User: How does a small helical protein grip a surface where greasy methionines and a tryptophan sit among charged lysines, arginines and glutamates? That is the problem posed by this site on the GTE12-like transcription factor of Vigna unguiculata.

The target: MSQKEWKKREKKRKVEDATRMDNCKRMQCWMMMKRLMVGRYAWVFKKNDLNKKIMSLRDIELKLKRLEYSKVDDFADDMRKVFSYPLGYPSKSEVHRIAREISQSFEFKWKTTKNKWILEKQNL

The starting minibinder: MLTKEEILKVLRENPELVKKIFGPDVDLEELAEFTVDEFKEFFKSIESIGGISKEPAKELFEKLKKKQ

Folding the sequences together gives this model.
């Protein structure tokens, strides 16, 4: 195995370790989700609760409480599923506009948060 | 109940405790928008793994109670 291949595999392993779910990360994920559930725009996501085929914020909260996320990106994928329903509304609708803003804000926060987790692990 | 500013003051005064519970670099302004009861409800629901995360949470709750 070349030194270049070894460094690539080690970097990938460090990222996987830094993004494994733990209690601190689970708490941060809960905060991101809960703010939407109790916030001013919670009504945008209420219709997700009425359709069992659509991921809801309540479904995510239950999975967090039941420790069902082993990787942090599995949480983000479920959040994206939650957003996909209101993003399907007509592009000029209030629902779609709010969902776009929330989705974009979430993706920025998520990217920033993951970078912090990766940097924290490298400094151990 | 405590105001956002009162909660924020406690969080800023206890940075190592906050780091143990929520990890380094958590946004304290965001964190201060949640009530003590909301944190208590979530911590109660998380099963203990390794047994350490509940003691820092109890200590933080006691400091917040003293502010009330």
């Amino acid at each position: 195995m070349s030194q270049k291949e070894w460094k690539k595999r080690e970097k990938k392993r460090k990222v996987e370790d830094a993004t494994r779910m733990d209690n601190c990360k689970r708490m941060q994920c809960w905060m991101m989700m809960k703010r939407l559930m109790v916030g001013r725009y919670a009504w945008v996501f209420k219709k997700n609760d009425l359709n069992k085929k659509i991921m809801s914020l309540r479904d995510i909260e239950l999975k967090l409480k039941r420790l069902e996320y082993s990787k942090v990106d599995d949480f983000a994928d479920d959040m994206r599923k939650v957003f996909s329903y209101p993003l399907g509304y007509p592009s000029k609708s209030e629902v779609h506009r709010i969902a776009r803003e929330i989705s974009q804000s979430f993706e920025f926060k998520w990217k920033t948060t993951k970078n912090k987790w990766i940097l924290e692990k490298q400094n151990l | 109940m405590l105001t956002k500013e009162e909660i924020l003051k406690v969080l800023r005064e206890n940075p190592e405790l906050v780091k143990k519970i929520f990890g380094p670099d958590v946004d304290l302004e965001e964190l201060a928008e949640f009530t003590v009861d909301e944190f208590k409800e979530f911590f109660k629901s998380i099963e203990s793994i390794g047994g350490i995360s509940k003691e820092p949470a109890k200590e933080l709750f006691e400091k917040l109670k003293k502010k009330q």

Reply: It has to cover nonpolar side chains without burying charges unpaired. The starting binder lays Phe22, Leu31, Phe34, Phe42 and Phe43 over a helical patch formed by the target's Met27, Trp30 and Met31. Every structure here, and every gain, loss or tie, is a computational estimate rather than a measurement.

User: Taking that design as the baseline, is L31D/F39R/F42Y/S53N affinity-enhancing, affinity-reducing or neutral?

Reply: Affinity-reducing, by prediction, and the mutant has no reliable placement. The binder's Leu31 and Phe42 normally cover the nonpolar patch, while Phe39 and Ser53 contribute little contact. Putting aspartate against the target's Met31 could be costly, but no single mutation can be blamed.

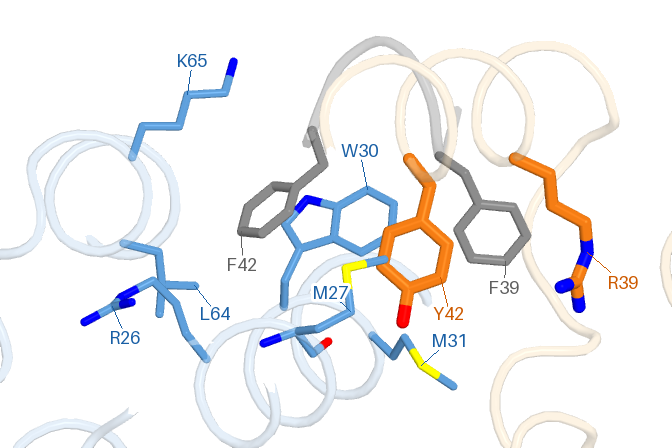
F42Y and F39R overlaid on the baseline pose near the target's Met27, Trp30 and Met31, with old side chains gray, new ones orange and target residues blue. Each close-up shows one of several predicted models, with close polar atoms joined by dashes; the description keeps to bonds found in a majority of the models.

User: Does G23P/F34L/I46H hold onto the target as well as before?

Reply: No, it is predicted to hold on less well, with an uncertain pose. The binder's Phe34 normally lies against the target's Trp30, Met31 and Lys34, whereas Gly23 and Ile46 are marginal. Proline restricts a loop and leucine shrinks a contact, but their effects cannot be separated here.

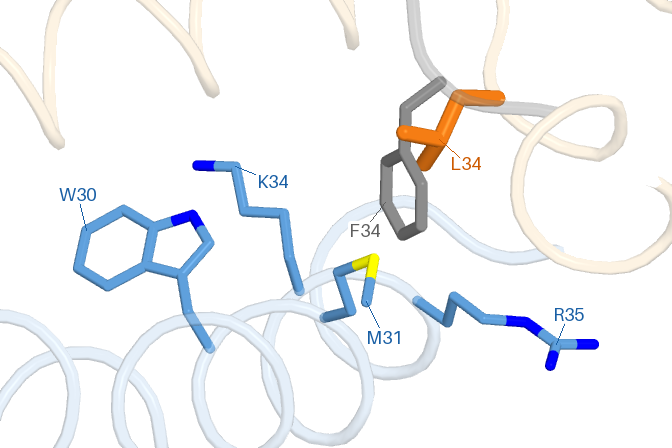
F34L beside the target's Trp30, Met31, Lys34 and Arg35.

User: How does E33W bind compared with the baseline?

Reply: More weakly, the model suggests. Glu33, in the binder's third helix, forms a salt bridge with the target's Arg35. Tryptophan cannot supply that charge pairing, which may be why no dependable pose emerges.

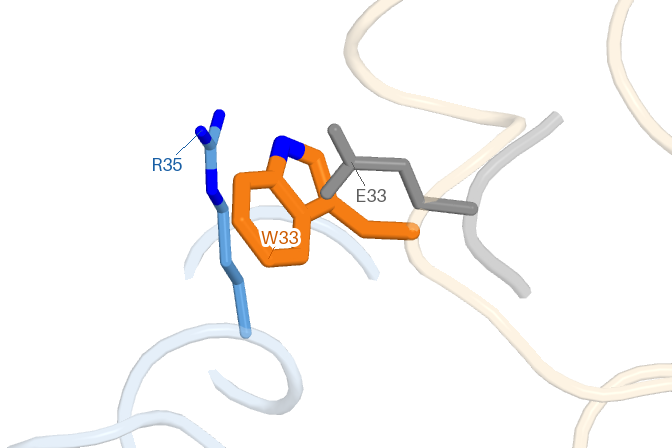
E33W next to the target's Arg35.

User: What's the verdict on F22W/F34Q?

Reply: Unfavourable, with weaker predicted binding and no settled arrangement. Phe22, in the binder's second helix, rests on the target's Met27 and hydrogen-bonds to Gln28 through its backbone. Tryptophan may crowd that spot, or polar glutamine may cover the patch less well than Phe34. The baseline stays.

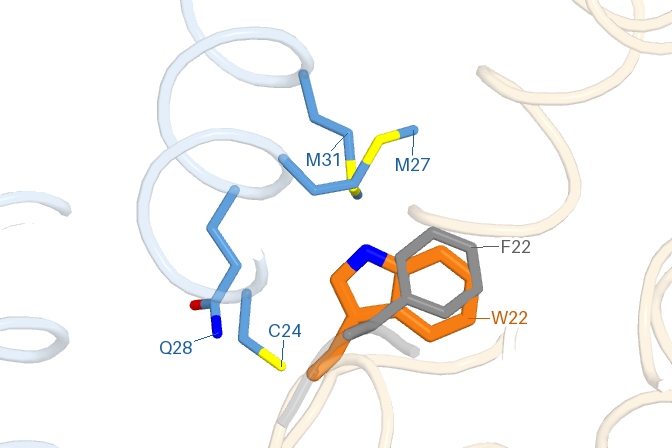
F22W overlaid on the baseline pose by the target's Cys24, Met27, Gln28 and Met31.

User: Would swapping in F42M be an upgrade?

Reply: Yes, a predicted upgrade. From the binder's fourth helix, Phe42 touches the target's Met27 and Trp30, and Met42 reaches Met31 as well. A flexible chain probably follows this surface better than a rigid ring. The binder's Phe34 leaves Trp30 as Ser45 meets it, Glu41 pairs with the target's Lys34, and the Gly51 backbone bonds to the target's Asn23. This becomes the baseline.

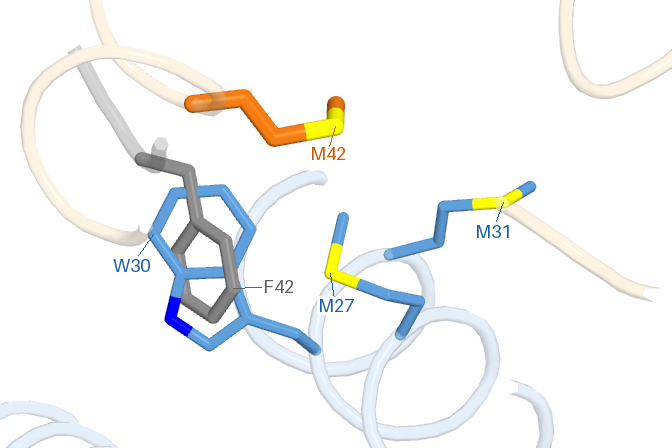
F42M against the target's Met27, Trp30 and Met31, with the old binder overlaid on the new pose.

User: After G23A, how well does the binder bind?

Reply: Probably far less well, and its position becomes uncertain. Gly23 only grazes the target's Cys24, so contacts hardly explain the drop. This binder loop may need a backbone conformation that glycine adopts easily, which would also fit the earlier proline mutant.

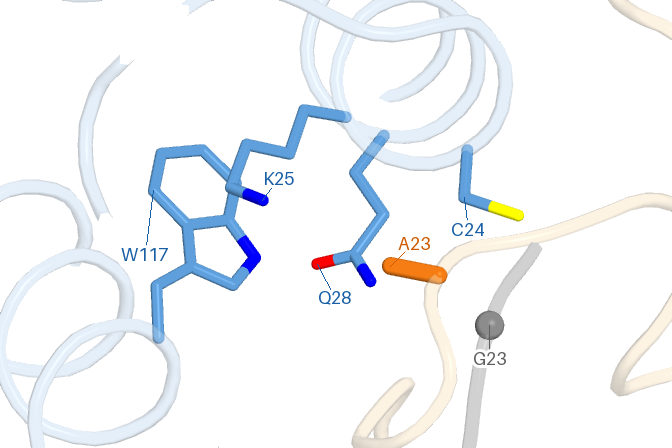
G23A overlaid on the baseline pose near the target's Cys24, Lys25, Gln28 and Trp117.

User: How would you categorise F22Q/E30F/M42Y?

Reply: Strongly affinity-reducing in the prediction, with no trustworthy pose. The binder's Phe22 and Met42 both cover the target's methionines, and Glu30 pairs with the target's Lys109. The mutant adds polar groups at the greasy patch and removes a paired charge, and any of these could matter.

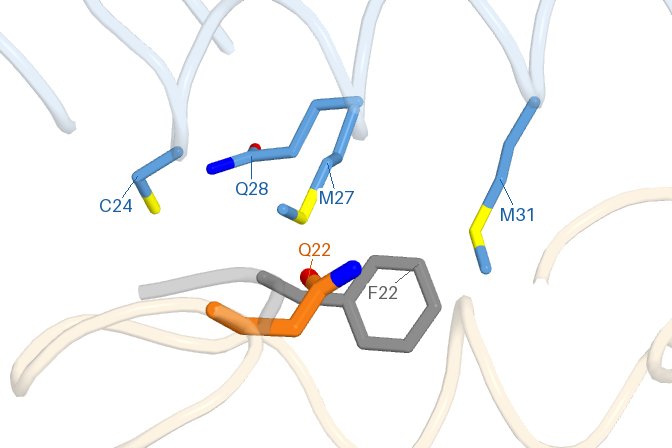
F22Q near the target's Cys24, Met27, Gln28 and Met31.

User: With F34L alone, does it hold on as well?

Reply: No, its predicted hold is much weaker. In this baseline the binder's Phe34 sits in a loop against the target's Met31 and Arg35. With leucine the complex cannot be placed reliably, so this version of the interface may depend on the larger ring.

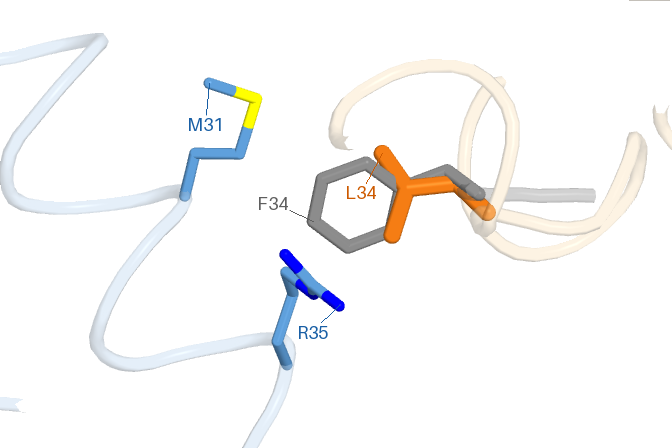
F34L by the target's Met31 and Arg35.

User: How does K20S/D25E compare with the baseline?

Reply: It is expected to bind about the same. Binder position 20 skims the target's Cys24 either way. Asp25 hydrogen-bonds to the target's Gln28 and Trp117 and leans on Lys116, while the longer Glu25 merely brushes Lys116. Those hydrogen bonds seem dispensable, and neither mutation is kept.

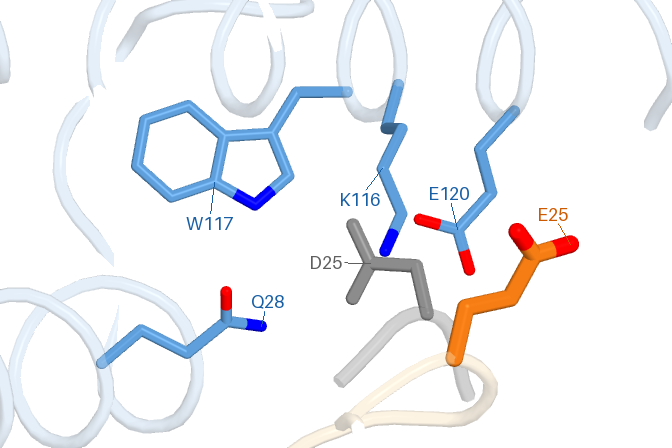
D25E among the target's Gln28, Lys116, Trp117 and Glu120.

User: And the verdict on I49W/K67A?

Reply: Favourable: predicted binding improves. The binder's loop residue Ile49 touches only the target's Lys65. Trp49 spreads across Asn23, Arg26, Met27, Trp30 and Leu67 and hydrogen-bonds to the Lys65 backbone. The binder's backbone bond to Asn23 also shifts from Gly51 to Gly50. Binder position 67 makes no lasting contact, so the broad indole is the likelier cause, though it is not isolated. Both mutations enter the baseline.

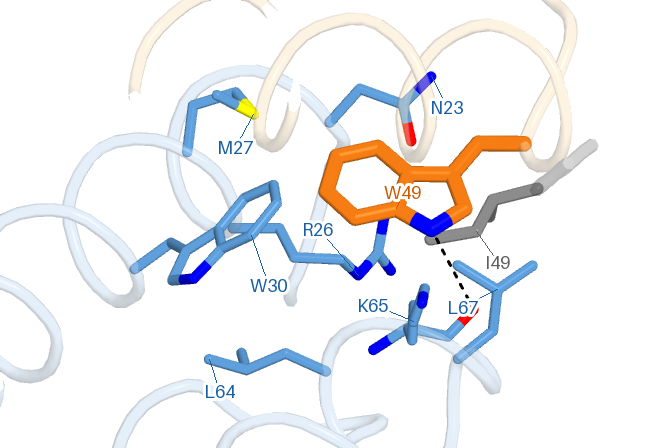
I49W amid the target's Asn23, Arg26, Met27, Trp30, Lys65 and Leu67, with the old binder overlaid on the new pose.

User: Suppose someone swaps in S53A. Is that an upgrade?

Reply: No, a predicted downgrade. Ser53, in the binder's fifth helix, just reaches the target's Asn23, and alanine loses that touch. So faint a contact does not really explain the result.

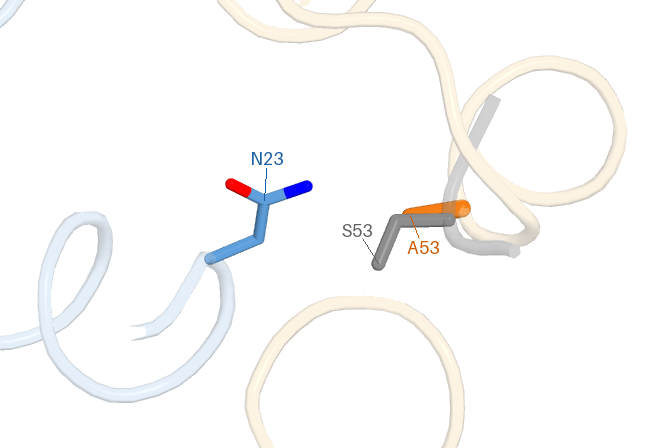
S53A near the target's Asn23.

User: How well does it bind after M42L?

Reply: Probably less well than before. Both side chains meet the target's Met27 and Trp30. With leucine, the binder's Phe34 replaces Ser45 against Trp30, and Ile52 meets the target's Asn23. Since methionine also beats phenylalanine here, its unbranched shape may matter more than greasiness alone.

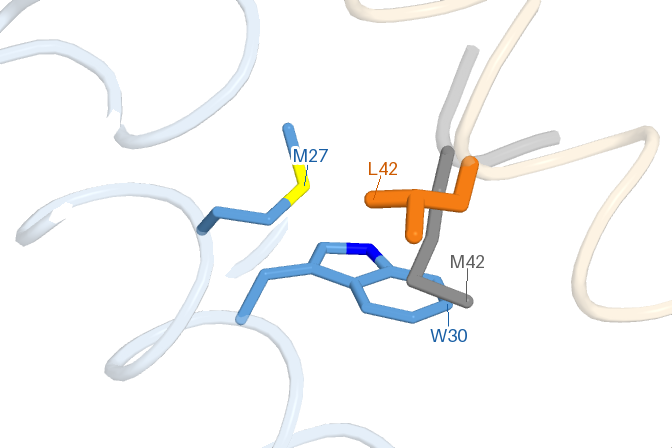
M42L against the target's Met27 and Trp30.

User: Which category fits K4R/K9E/I46V/I52K?

Reply: Affinity-enhancing, as computed, so all four are carried forward. Only binder position 46 touches the target, and valine rests on Met27 just as isoleucine does. The others change side chains away from any persistent contact. The contacts do not account for this gain.

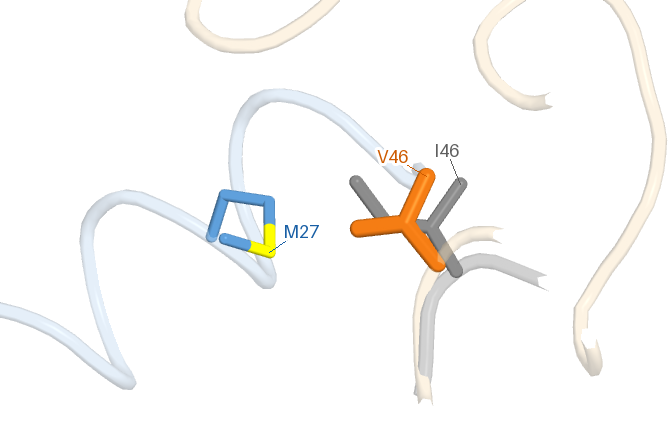
I46V beside the target's Met27.

User: Does K44D hold onto the target as well?

Reply: Yes, about as well in the prediction. Neither lysine nor aspartate at this spot in the binder's fourth helix engages the target consistently, which may be why reversing the charge is tolerated. The binder's Glu41 loses a salt bridge to the target's Lys65 at no evident cost. The baseline keeps Lys44.

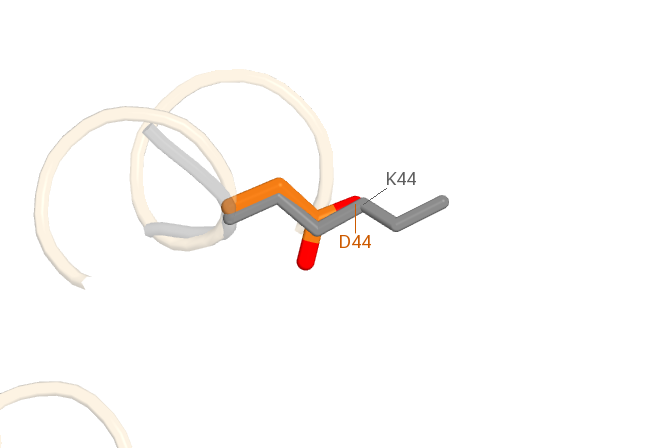
K44D, with no target residue close enough to draw.

User: Describe how L17N/G50S/S53A binds relative to the baseline.

Reply: More tightly, according to the model. Binder position 17 stays off the target, Ser50 keeps the backbone bond to the target's Asn23, and Ala53 again loses touch with it. Elsewhere, the binder's Glu38 gains a salt bridge to the target's Lys34, Glu30 settles on Met31, and Asp25 moves away from the like-charged Glu120. The Phe22 bond to Gln28 and the Glu30 bridge to Lys109 disappear.

All three mutations are kept. S53A alone is unfavourable in an earlier baseline, so its companions may outweigh it or change its effect.

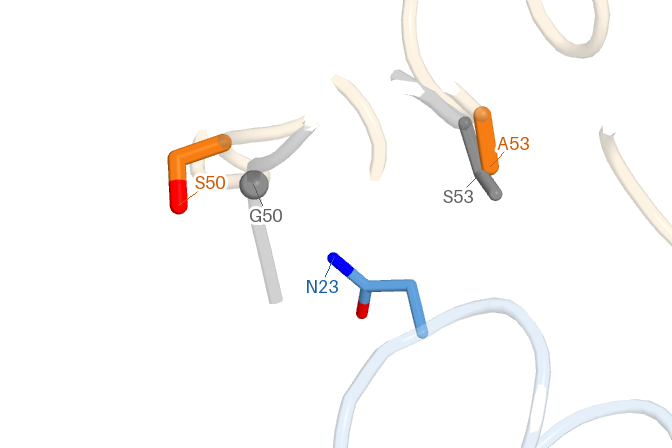
G50S and S53A near the target's Asn23, with the old binder overlaid on the new pose.

User: What's the verdict on W49T?

Reply: Very unfavourable, with much weaker predicted binding. Trp49 here covers the target's Asn23 and Met27. Threonine hydrogen-bonds to Asn23 and touches Leu67 but leaves Met27, as does the binder's Phe43. The binder's Asp25 and Glu41 also approach the target's Glu120 and Glu61. New polar bonds, including one from Ser45 to the target's Arg26, apparently cannot replace the large ring.

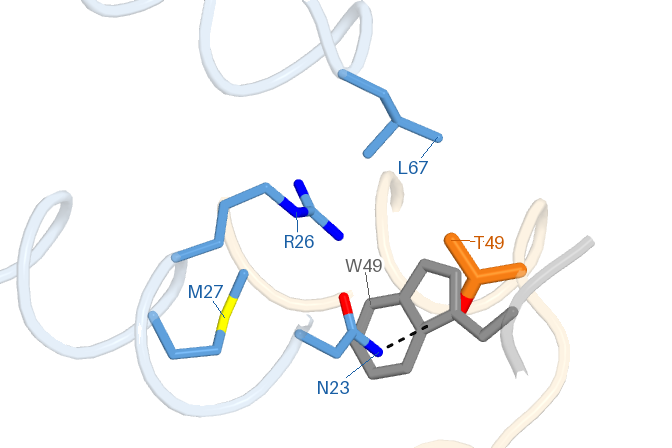
W49T among the target's Asn23, Arg26, Met27 and Leu67.

User: Would F34L be an upgrade on the current baseline?

Reply: Yes, a predicted upgrade, and it is kept. Leu34 lies against the target's Met31 and Lys34 just as Phe34 does, while the binder's Val26 slips off Met31, so the contacts show no obvious cause. The same mutation is strongly unfavourable earlier, when the ring sits by Arg35. Its value evidently depends on the surrounding design.

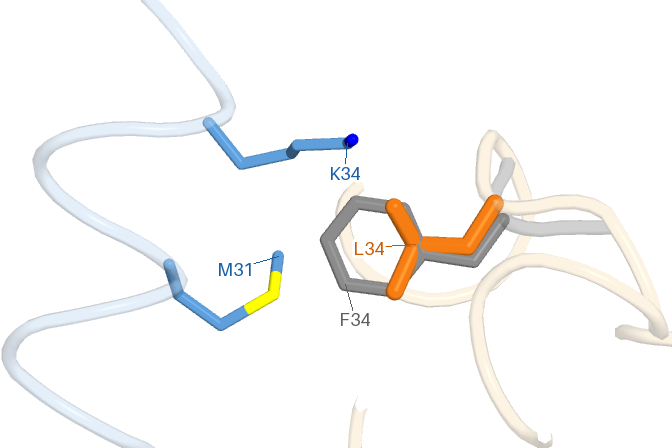
F34L against the target's Met31 and Lys34.

User: After S45I, how well does it bind?

Reply: Probably far less well. Ser45, in the binder's fourth helix, only skirts the target's Arg26 and Leu67, whereas isoleucine presses on Trp30 and Lys65. The binder's Leu34 and Glu38 lose the target's Lys34, and Asp25 trades its bridge to Lys116 for proximity to Glu120. New bridges from Glu30 and Glu41 do not compensate. The extra bulk may push the binder out of register, so serine stays.

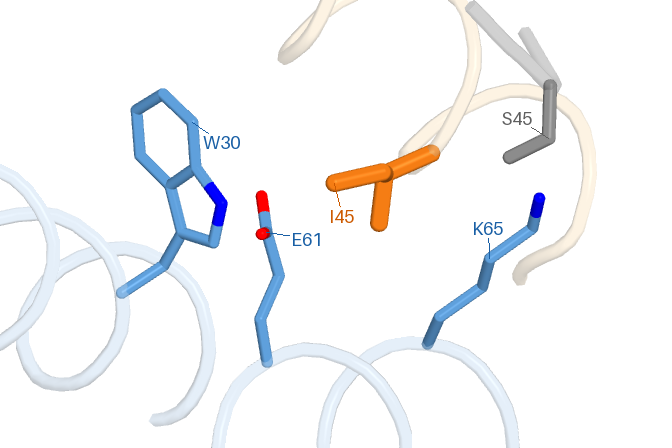
S45I by the target's Trp30, Glu61 and Lys65, with the old binder overlaid on the new pose.

User: Which design comes out best overall?

Reply: The one carrying K4R/K9E/L17N/F34L/F42M/I46V/I49W/G50S/I52K/S53A/K67A. It is predicted to bind far better than the start, with a confidently modelled interface.

Its sequence: MLTREEILEVLRENPENVKKIFGPDVDLEELAELTVDEFKEMFKSVESWSGKAKEPAKELFEKLKKAQ

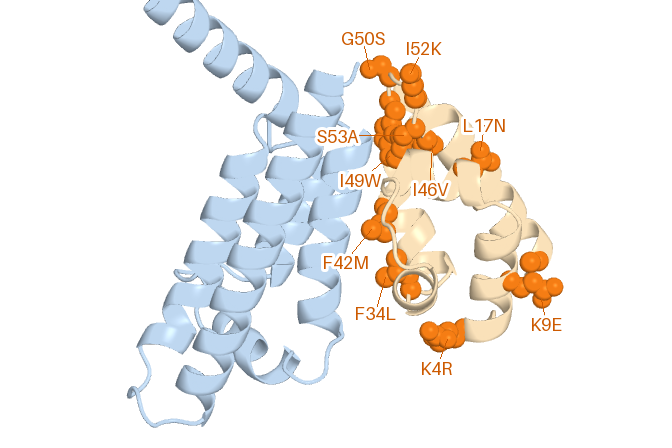
The whole final complex, with the target pale blue, the binder pale orange and side chains that differ from the start as orange spheres.

User: So what does this target want from a binder?

Reply: The predictions favour nonpolar cover over the target's Met27, Trp30 and Met31. On the binder, that means flexible methionine at 42 and large tryptophan at 49, supported by Phe22, Leu31 and Phe43. Position 34 takes phenylalanine or leucine, depending on its surroundings.

Around that core, the best model pairs the binder's Asp25, Glu30, Glu38 and Glu41 with the target's Lys116, Arg35, Lys34 and Arg58, respectively, and the Ser50 backbone bonds to Asn23. These pairings shift between designs, so they look less fixed than the core.

The predictions argue against replacing the binder's Gly23, shrinking Trp49, putting bulk at 45, or exchanging Glu33 for tryptophan. Polar replacements in the core also fare poorly, though they appear only alongside other mutations.